Fitting a minibinder to the helices of a restriction enzyme specificity protein

The surface this binder covers is long and mostly helical, with an aromatic cluster at one end, a strip of hydrophobic side chains down the middle, and lysines and arginines along the edges. It belongs to a type I restriction enzyme specificity protein from Mycoplasmatota. Every structure and every verdict on binding here is a computed prediction, with no measurement behind it.

The target sequence: MDENKGEYPVYSSQTTNNGEIGKLNYYMFDGEYVTWTTDGYYAGTFYYRNEKFSATTHCGVLSVKRGQKLLPKFLYYYLTYDSVNLKNSIVGTIPLFTSEMVSSIKIPIPSIDTQNKIVKILDRFSELTEGTKNSLPKEIKLRKQQYEYYKNKLLDFPKQ

The starting binder, 89 residues long: DDEIVEELKKVGEKLKNELLDEVKENGDDDFEITIEIERDGNKVTVDITVYIEGDDDDEDSPYFTFILKVAILLLEKFLKELFEELLNQ

Modelled complex:
């Protein structure tokens, strides 16, 4: 007897908190999807989702049709890369990333084995960067505390 | 602060070498990646360049080129975000 009250994320167009604006006791989607922010300051930010979630009208949702030989995680990496190229090629400001714009992106579809290899390498690299992001600032803060301690003692070292 | 930039260079080189090791095990081409970090006050510029030293005949491996291009975008974003976090400590 599970209560689904307030446990399923809702995604919109913000990029803080992994795009989550709140939680609901129900969900619109369950499984592997690629979502993106359609508008706002950070329009065109792509995410990989593999969970139960809902999306507002400010959050685009893509799924891979059954029968396609296309991994959702590979699609996520490609769209993330291609959206940077699209943004860089646009003269002026476009704070909008519509479903039509995303639909027009041509996606190479290599063999499933190649897609898996690409995803595996990029996932490992992404995990390394996320792991470092979580640990290194704390480590540097600790080293800085140790440095301040020894700096305060340095004038008296070795005359303690 | 030179100490922050030095940390960025150190971790950037470490992650770059991890990436190159992975790619070299699976590809024929020699790749060179350079990371340039330049600080201007409270802002940092991160430029990451990929050079492919192999023959043009090895361009049949476009997926490793794609891997590298995605990975340097991730690395650049990571280094900029780390700079901001360390600056605000």
């Amino acid at each position: 007897m599970d209560e689904n009250k307030g446990e399923y994320p809702v995604y919109s167009s913000q990029t803080t908190n992994n795009g989550e604006i709140g939680k609901l006791n129900y969900y619109m989607f369950d499984g592997e999807y690629v979502t993106w922010t359609t508008d706002g300051y950070y329009a065109g930010t792509f995410y990989y989702r593999n969970e139960k979630f809902s999306a507002t009208t400010h959050c685009g949702v893509l799924s891979v049709k059954r029968g396609q030989k296309l991994l959702p995680k590979f699609l996520y990496y490609y769209l993330t890369y291609d959206s940077v190229n699209l943004k860089n090629s646009i003269v002026g400001t476009i704070p909008l990333f519509t479903s039509e714009m995303v639909s027009s992106i041509k996606i190479p579809i290599p063999s499933i084995d190649t897609q898996n290899k690409i995803v595996k390498i990029l996932d490992r690299f992404s995990e390394l960067t996320e792991g470092t992001k979580n640990s290194l600032p704390k480590e540097i803060k600790l080293r800085k505390q140790q440095y301040e301690y020894y700096k305060n003692k340095l004038l008296d070292f070795p005359k303690q | 602060d030179d100490e922050i930039v030095e940390e960025l260079k150190k971790v950037g080189e470490k992650l770059k070498n991890e990436l190159l090791d992975e790619v070299k095990e699976n590809g024929d081409d020699d790749f060179e990646i350079t990371i340039e970090i330049e600080r201007d006050g409270n802002k940092v510029t991160v430029d990451i360049t990929v050079y492919i030293e192999g023959d043009d005949d090895d361009e049949d491996s476009p997926y490793f080129t794609f891997i590298l291009k995605v990975a340097i975008l991730l690395l650049e974003k990571f280094l900029k975000e780390l700079f901001e976090e360390l600056l605000n400590q």

The binder lays two helices on this surface. The first brings Leu15 and Leu19 against target Phe125, while the second runs from Tyr63, beside target Pro110, to Leu86, beside target Ile140. Each candidate makes a few swaps in the running best, initially this starting binder, and is ranked against it.

What does Glu81Tyr + Leu86Phe do? The candidate ranks far lower. Binder Glu81 forms a salt bridge with target Lys133, whereas tyrosine only rests against that lysine. Binder Leu86 touches target Pro137 and Ile140, and phenylalanine keeps just Ile140. The lost charge pair and the altered fit could both contribute.

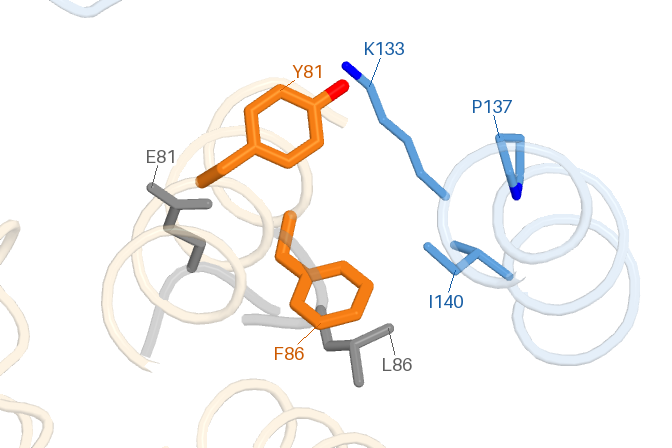
Leu86Phe and Glu81Tyr near target Lys133, Pro137 and Ile140, with old side chains gray, new ones orange and target residues blue. Here and below, any dashes link polar atoms that lie close in one sampled model; the discussion ignores those that don't recur across predictions.

How does Asn26Ile + Ile67Asn + Phe78Asn fare? It ranks far lower, and the binder cannot be placed with confidence. Binder Asn26 only grazes the target, but Ile67 sits on target Ile118 and Ile121, and binder Phe78 on target Thr129, Thr132 and Lys133. Putting polar amides at two hydrophobic contact points is a plausible cause.

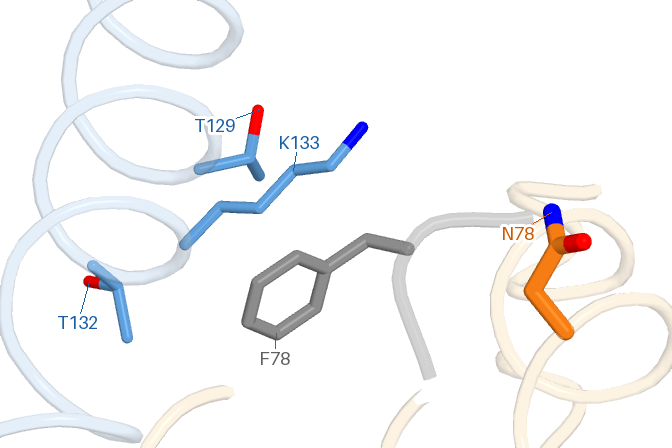
Phe78Asn, overlaid on the earlier design's pose, with target Thr129, Thr132 and Lys133.

Where does Phe66Tyr + Phe78His land? Far lower than the running best. On the binder's second helix, Tyr66 keeps phenylalanine's contacts with target Tyr78, Tyr81 and Ile118 and adds a hydrogen bond to the backbone of target Tyr78. Binder His78 hydrogen bonds to target Thr132, while binder Leu74 loses target Phe125. Polar groups must shed water to enter an interface, and these new bonds may not repay that cost.

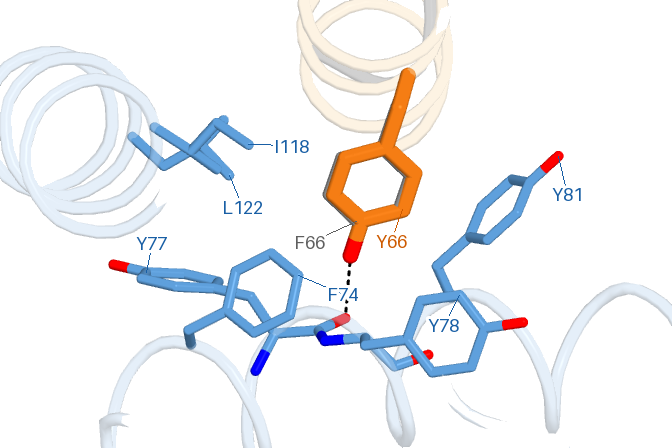
Phe66Tyr among target Phe74, Tyr77, Tyr78, Tyr81, Ile118 and Leu122.

What comes of Phe64Tyr + Ile67Met + Glu85Trp? This one ranks lower. Binder position 64 stays peripheral, Met67 adds target Leu122 to isoleucine's partners, and Trp85 extends from target Pro137 to Ile140. However, binder Leu82 and Leu86 both lose Pro137, so the bulky tryptophan may be displacing its neighbors.

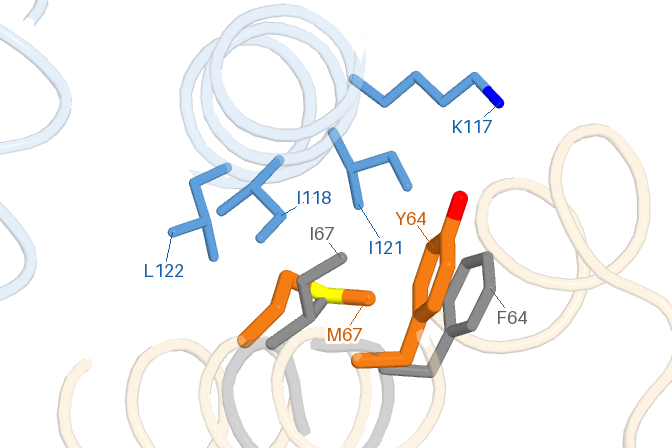
Ile67Met and Phe64Tyr near target Lys117, Ile118, Ile121 and Leu122.

And Val11Tyr + Gln89Phe? The pair ranks lower. In the first helix, Tyr11 keeps valine's contact with target Leu136, reaches Thr132 and hydrogen bonds to Glu139. At the binder's tip, position 89 trades a hydrogen bond to the backbone of target Pro137 for contacts with Lys144. Binder Glu7, Phe78 and Leu82 each lose a partner, suggesting that the rings disturb the existing fit.

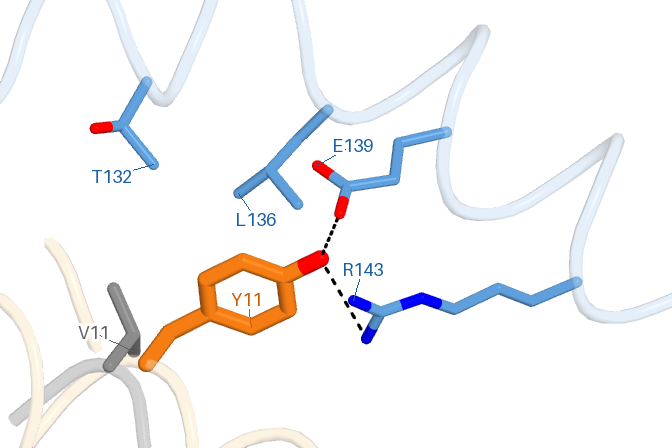
Val11Tyr with target Thr132, Leu136, Glu139 and Arg143.

How does Leu82Val + Glu85Lys + Leu86Asn compare? It ranks far lower. All three original binder residues lie against target Pro137, and none of the replacements does: Val82 shifts to target Leu136, Lys85 finds no lasting partner, and Asn86 retains only Ile140. Uncovering the proline's nonpolar ring probably hurts.

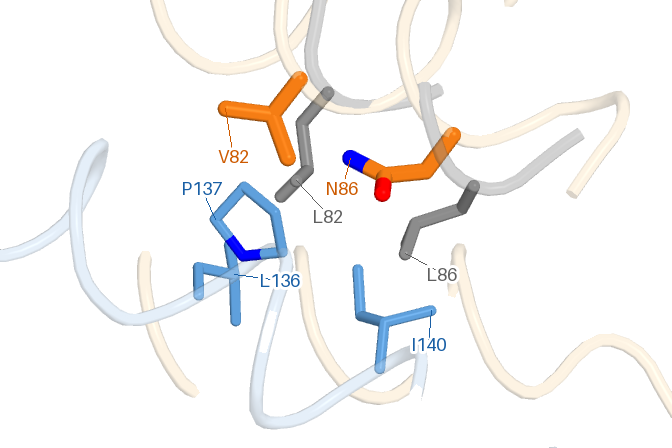
Leu86Asn and Leu82Val near target Leu136, Pro137 and Ile140.

What happens with Glu18Asp + Phe66Tyr + Leu73Ile? The design ranks lower. Binder Asp18 still meets target Leu128, and Ile73 still meets target Tyr81 and Val84. Binder Tyr66 again makes its backbone hydrogen bond and also touches target Phe74. With the old contacts preserved, the interface offers no clear explanation, though aspartate and isoleucine generally favor helices less than the residues they replace.

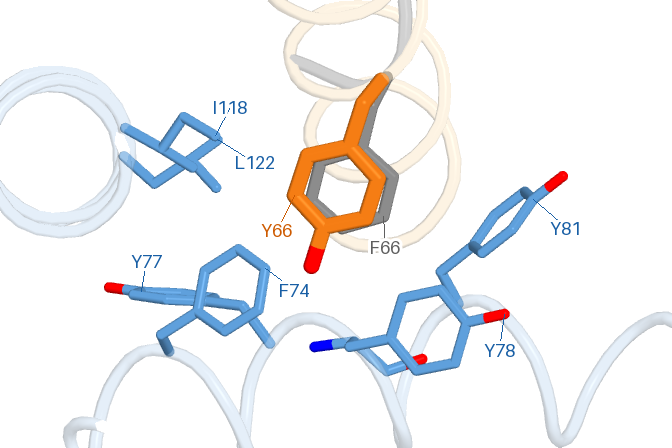
Phe66Tyr beside target Phe74, Tyr77, Tyr78, Tyr81, Ile118 and Leu122.

What about Leu15Val + Leu86Val? The result ranks far lower, with no reliable binding position predicted. Binder Leu15 normally reaches target Phe125, and Leu86 reaches target Pro137 and Ile140. Valine is shorter and less comfortable in a helix, so the swaps may undermine both helices' hold at once.

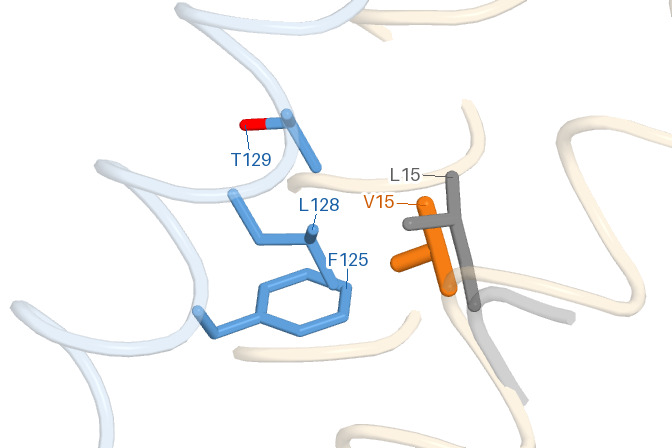
Leu15Val with target Phe125, Leu128 and Thr129.

How does Glu22Leu + Asn26Phe + Leu74Met turn out? It ranks higher and becomes the running best. Binder position 22 gives up target Ile121 and a salt bridge with Arg124, and as leucine lies against Arg124 and Phe125. Where Asn26 hardly reached target Ile121, Phe26 covers Thr114, Lys117, Ile118 and Ile121. Binder Met74 keeps leucine's contact with target Phe125 and extends to Tyr77, Leu122 and Ser126. Broader coverage of the hydrophobic strip is the likely reason, though no swap can be credited alone.

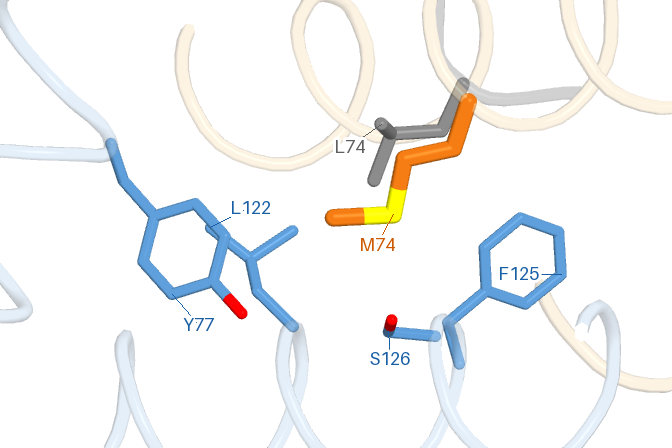
Leu74Met with target Tyr77, Leu122, Phe125 and Ser126.

With those swaps aboard, what does Phe66Met + Val70Thr do? It ranks higher, and both swaps carry forward. By now binder Phe66 touches target Phe74, Tyr77, Tyr78, Tyr81 and Ile118, and methionine keeps all but Ile118. Binder Thr70 retains target Leu122 but drops valine's contacts with Tyr77 and Tyr81. The contacts shrink, so they do not account for the gain.

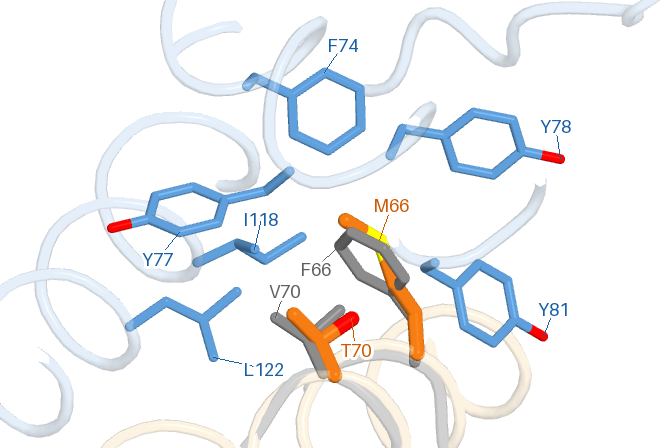
Phe66Met and Val70Thr among target Phe74, Tyr77, Tyr78, Tyr81, Ile118 and Leu122.

Where does Met66Phe + Phe78Thr rank? About level, so the running best stays. Binder Phe66 recovers target Ile118. Binder Thr78 keeps only target Thr129, releasing Thr132 and Lys133, while binder Val11 and Leu15 pick up Thr132. The first helix may be compensating for the missing ring.

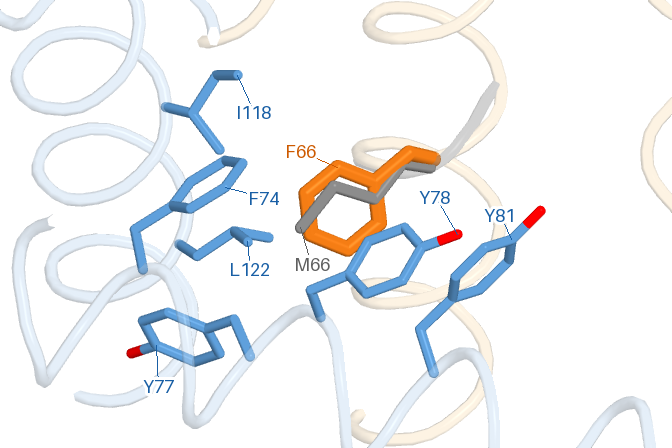
Met66Phe within target Phe74, Tyr77, Tyr78, Tyr81, Ile118 and Leu122.

What is the effect of Leu15Met + Tyr63Ser? The candidate ranks lower. Binder Met15 keeps target Phe125 and Leu128 and adds Thr129. Binder Tyr63 spans target Pro108, Pro110 and Ile118, but serine merely brushes Thr114 and Ile118. Leaving those prolines bare seems the likelier cost, although binder Glu81 also ends up near the like charge of target Glu130.

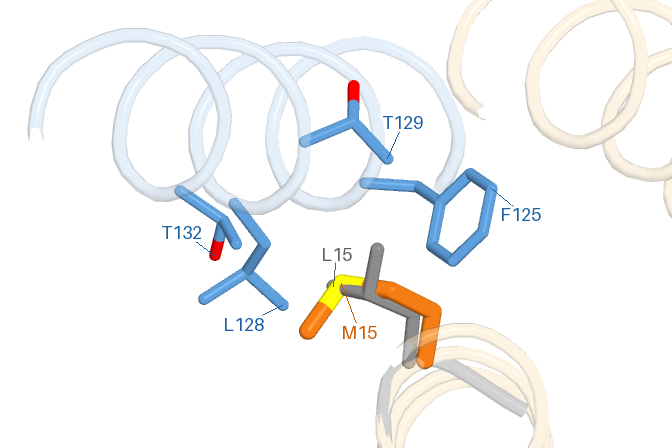
Leu15Met with target Phe125, Leu128, Thr129 and Thr132.

How about Thr65Lys + Met66Phe + Glu85Ile? The ranking is essentially unchanged, and the swaps are not kept. Binder position 65 goes from skimming target Tyr81 to no stable contact, Phe66 regains target Ile118, and Ile85 adds target Lys133 to Pro137. A second tie with phenylalanine restored suggests that position 66 accepts either it or methionine.

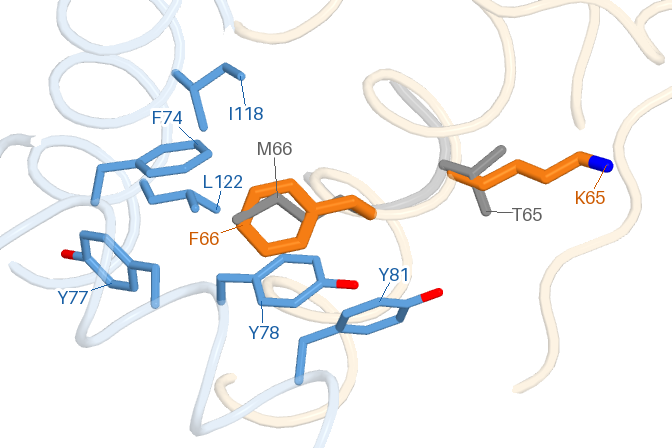
Met66Phe and Thr65Lys near target Phe74, Tyr77, Tyr78, Tyr81, Ile118 and Leu122.

What follows from Glu3Leu + Glu7Ala + Met66Lys? The design ranks far lower. Binder Leu3 gains a footing on target Ile140 and Lys144, but Ala7 forfeits the salt bridge with target Arg143. Binder Lys66 touches only Tyr78 of the target's aromatic cluster, and binder Tyr63, Lys69 and Leu73 lose contacts nearby. A charge in that cluster and the missing salt bridge are both plausible causes.

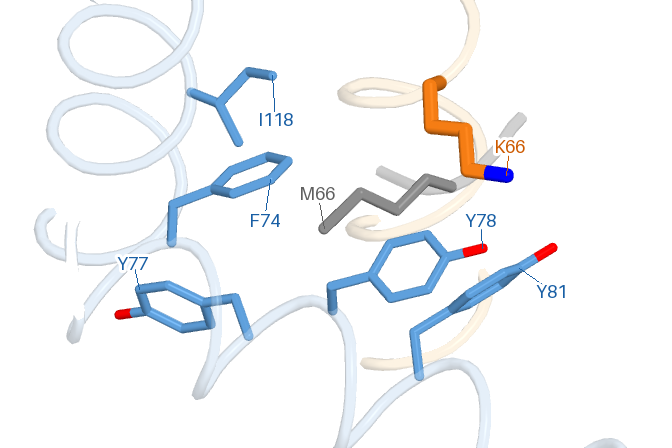
Met66Lys with target Phe74, Tyr77, Tyr78, Tyr81 and Ile118.

And how does Tyr63Leu + Glu81Asp do? It ranks about the same, leaving the running best in place. Binder Leu63 lets go of target Pro108 but holds Pro110 and Ile118, and Asp81 preserves the salt bridge with target Lys133. Each swap retains the original's main chemistry, which may explain the tie.

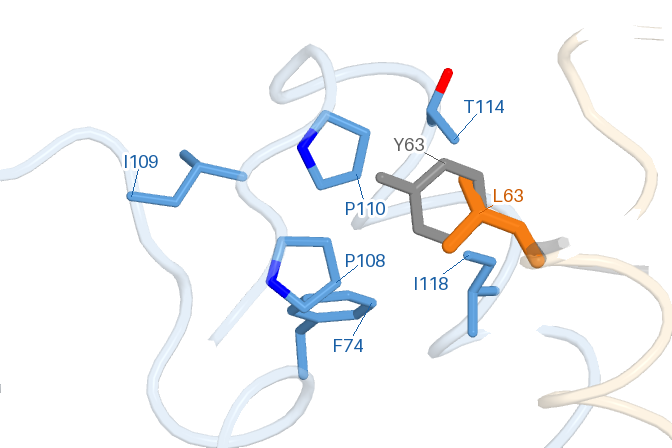
Tyr63Leu with target Phe74, Pro108, Ile109, Pro110, Thr114 and Ile118.

The best design overall carries Glu22Leu + Asn26Phe + Phe66Met + Val70Thr + Leu74Met. It ranks higher than the start, and its interface is predicted with confidence.

Its sequence: DDEIVEELKKVGEKLKNELLDLVKEFGDDDFEITIEIERDGNKVTVDITVYIEGDDDDEDSPYFTMILKTAILMLEKFLKELFEELLNQ

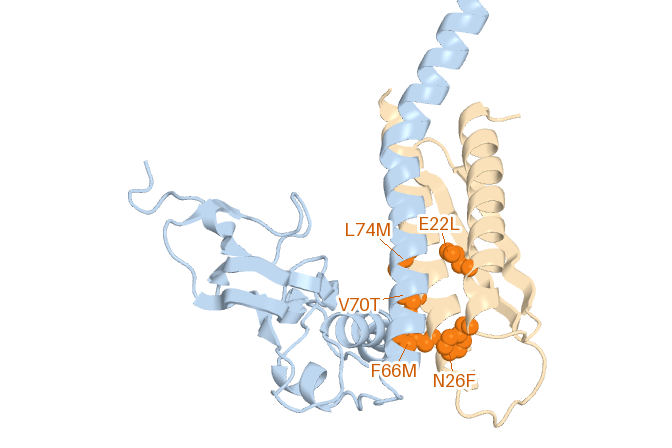
The whole final complex, with the target pale blue, the binder pale orange and side chains that differ from the start as orange spheres.

The predictions favor broad hydrophobic coverage of the target's central strip, from Ile118 to Phe125. Binder Leu15, Leu19, Leu22, Ala71, Met74 and Leu75 gather around Phe125, while Phe26 and Ile67 cover Ile118 and Ile121, and Thr70 meets Leu122. They also favor methionine or phenylalanine at binder 66 against the aromatic cluster, tyrosine or leucine at 63 against target Pro110, and leucines at 82 and 86 over target Pro137. Phenylalanine suits binder 78, though threonine appears tolerable. At the edges, acids at binder 7 and 81 pair with target Arg143 and Lys133.

Since the swaps always come in groups, the cautions are inferences. The predictions disfavor tyrosine or lysine at binder 66, small or polar residues at 63 and 67, shortening or replacing Leu86, and large rings at 11, 85 or 89. New contacts count for little when they come at the expense of packing already in place.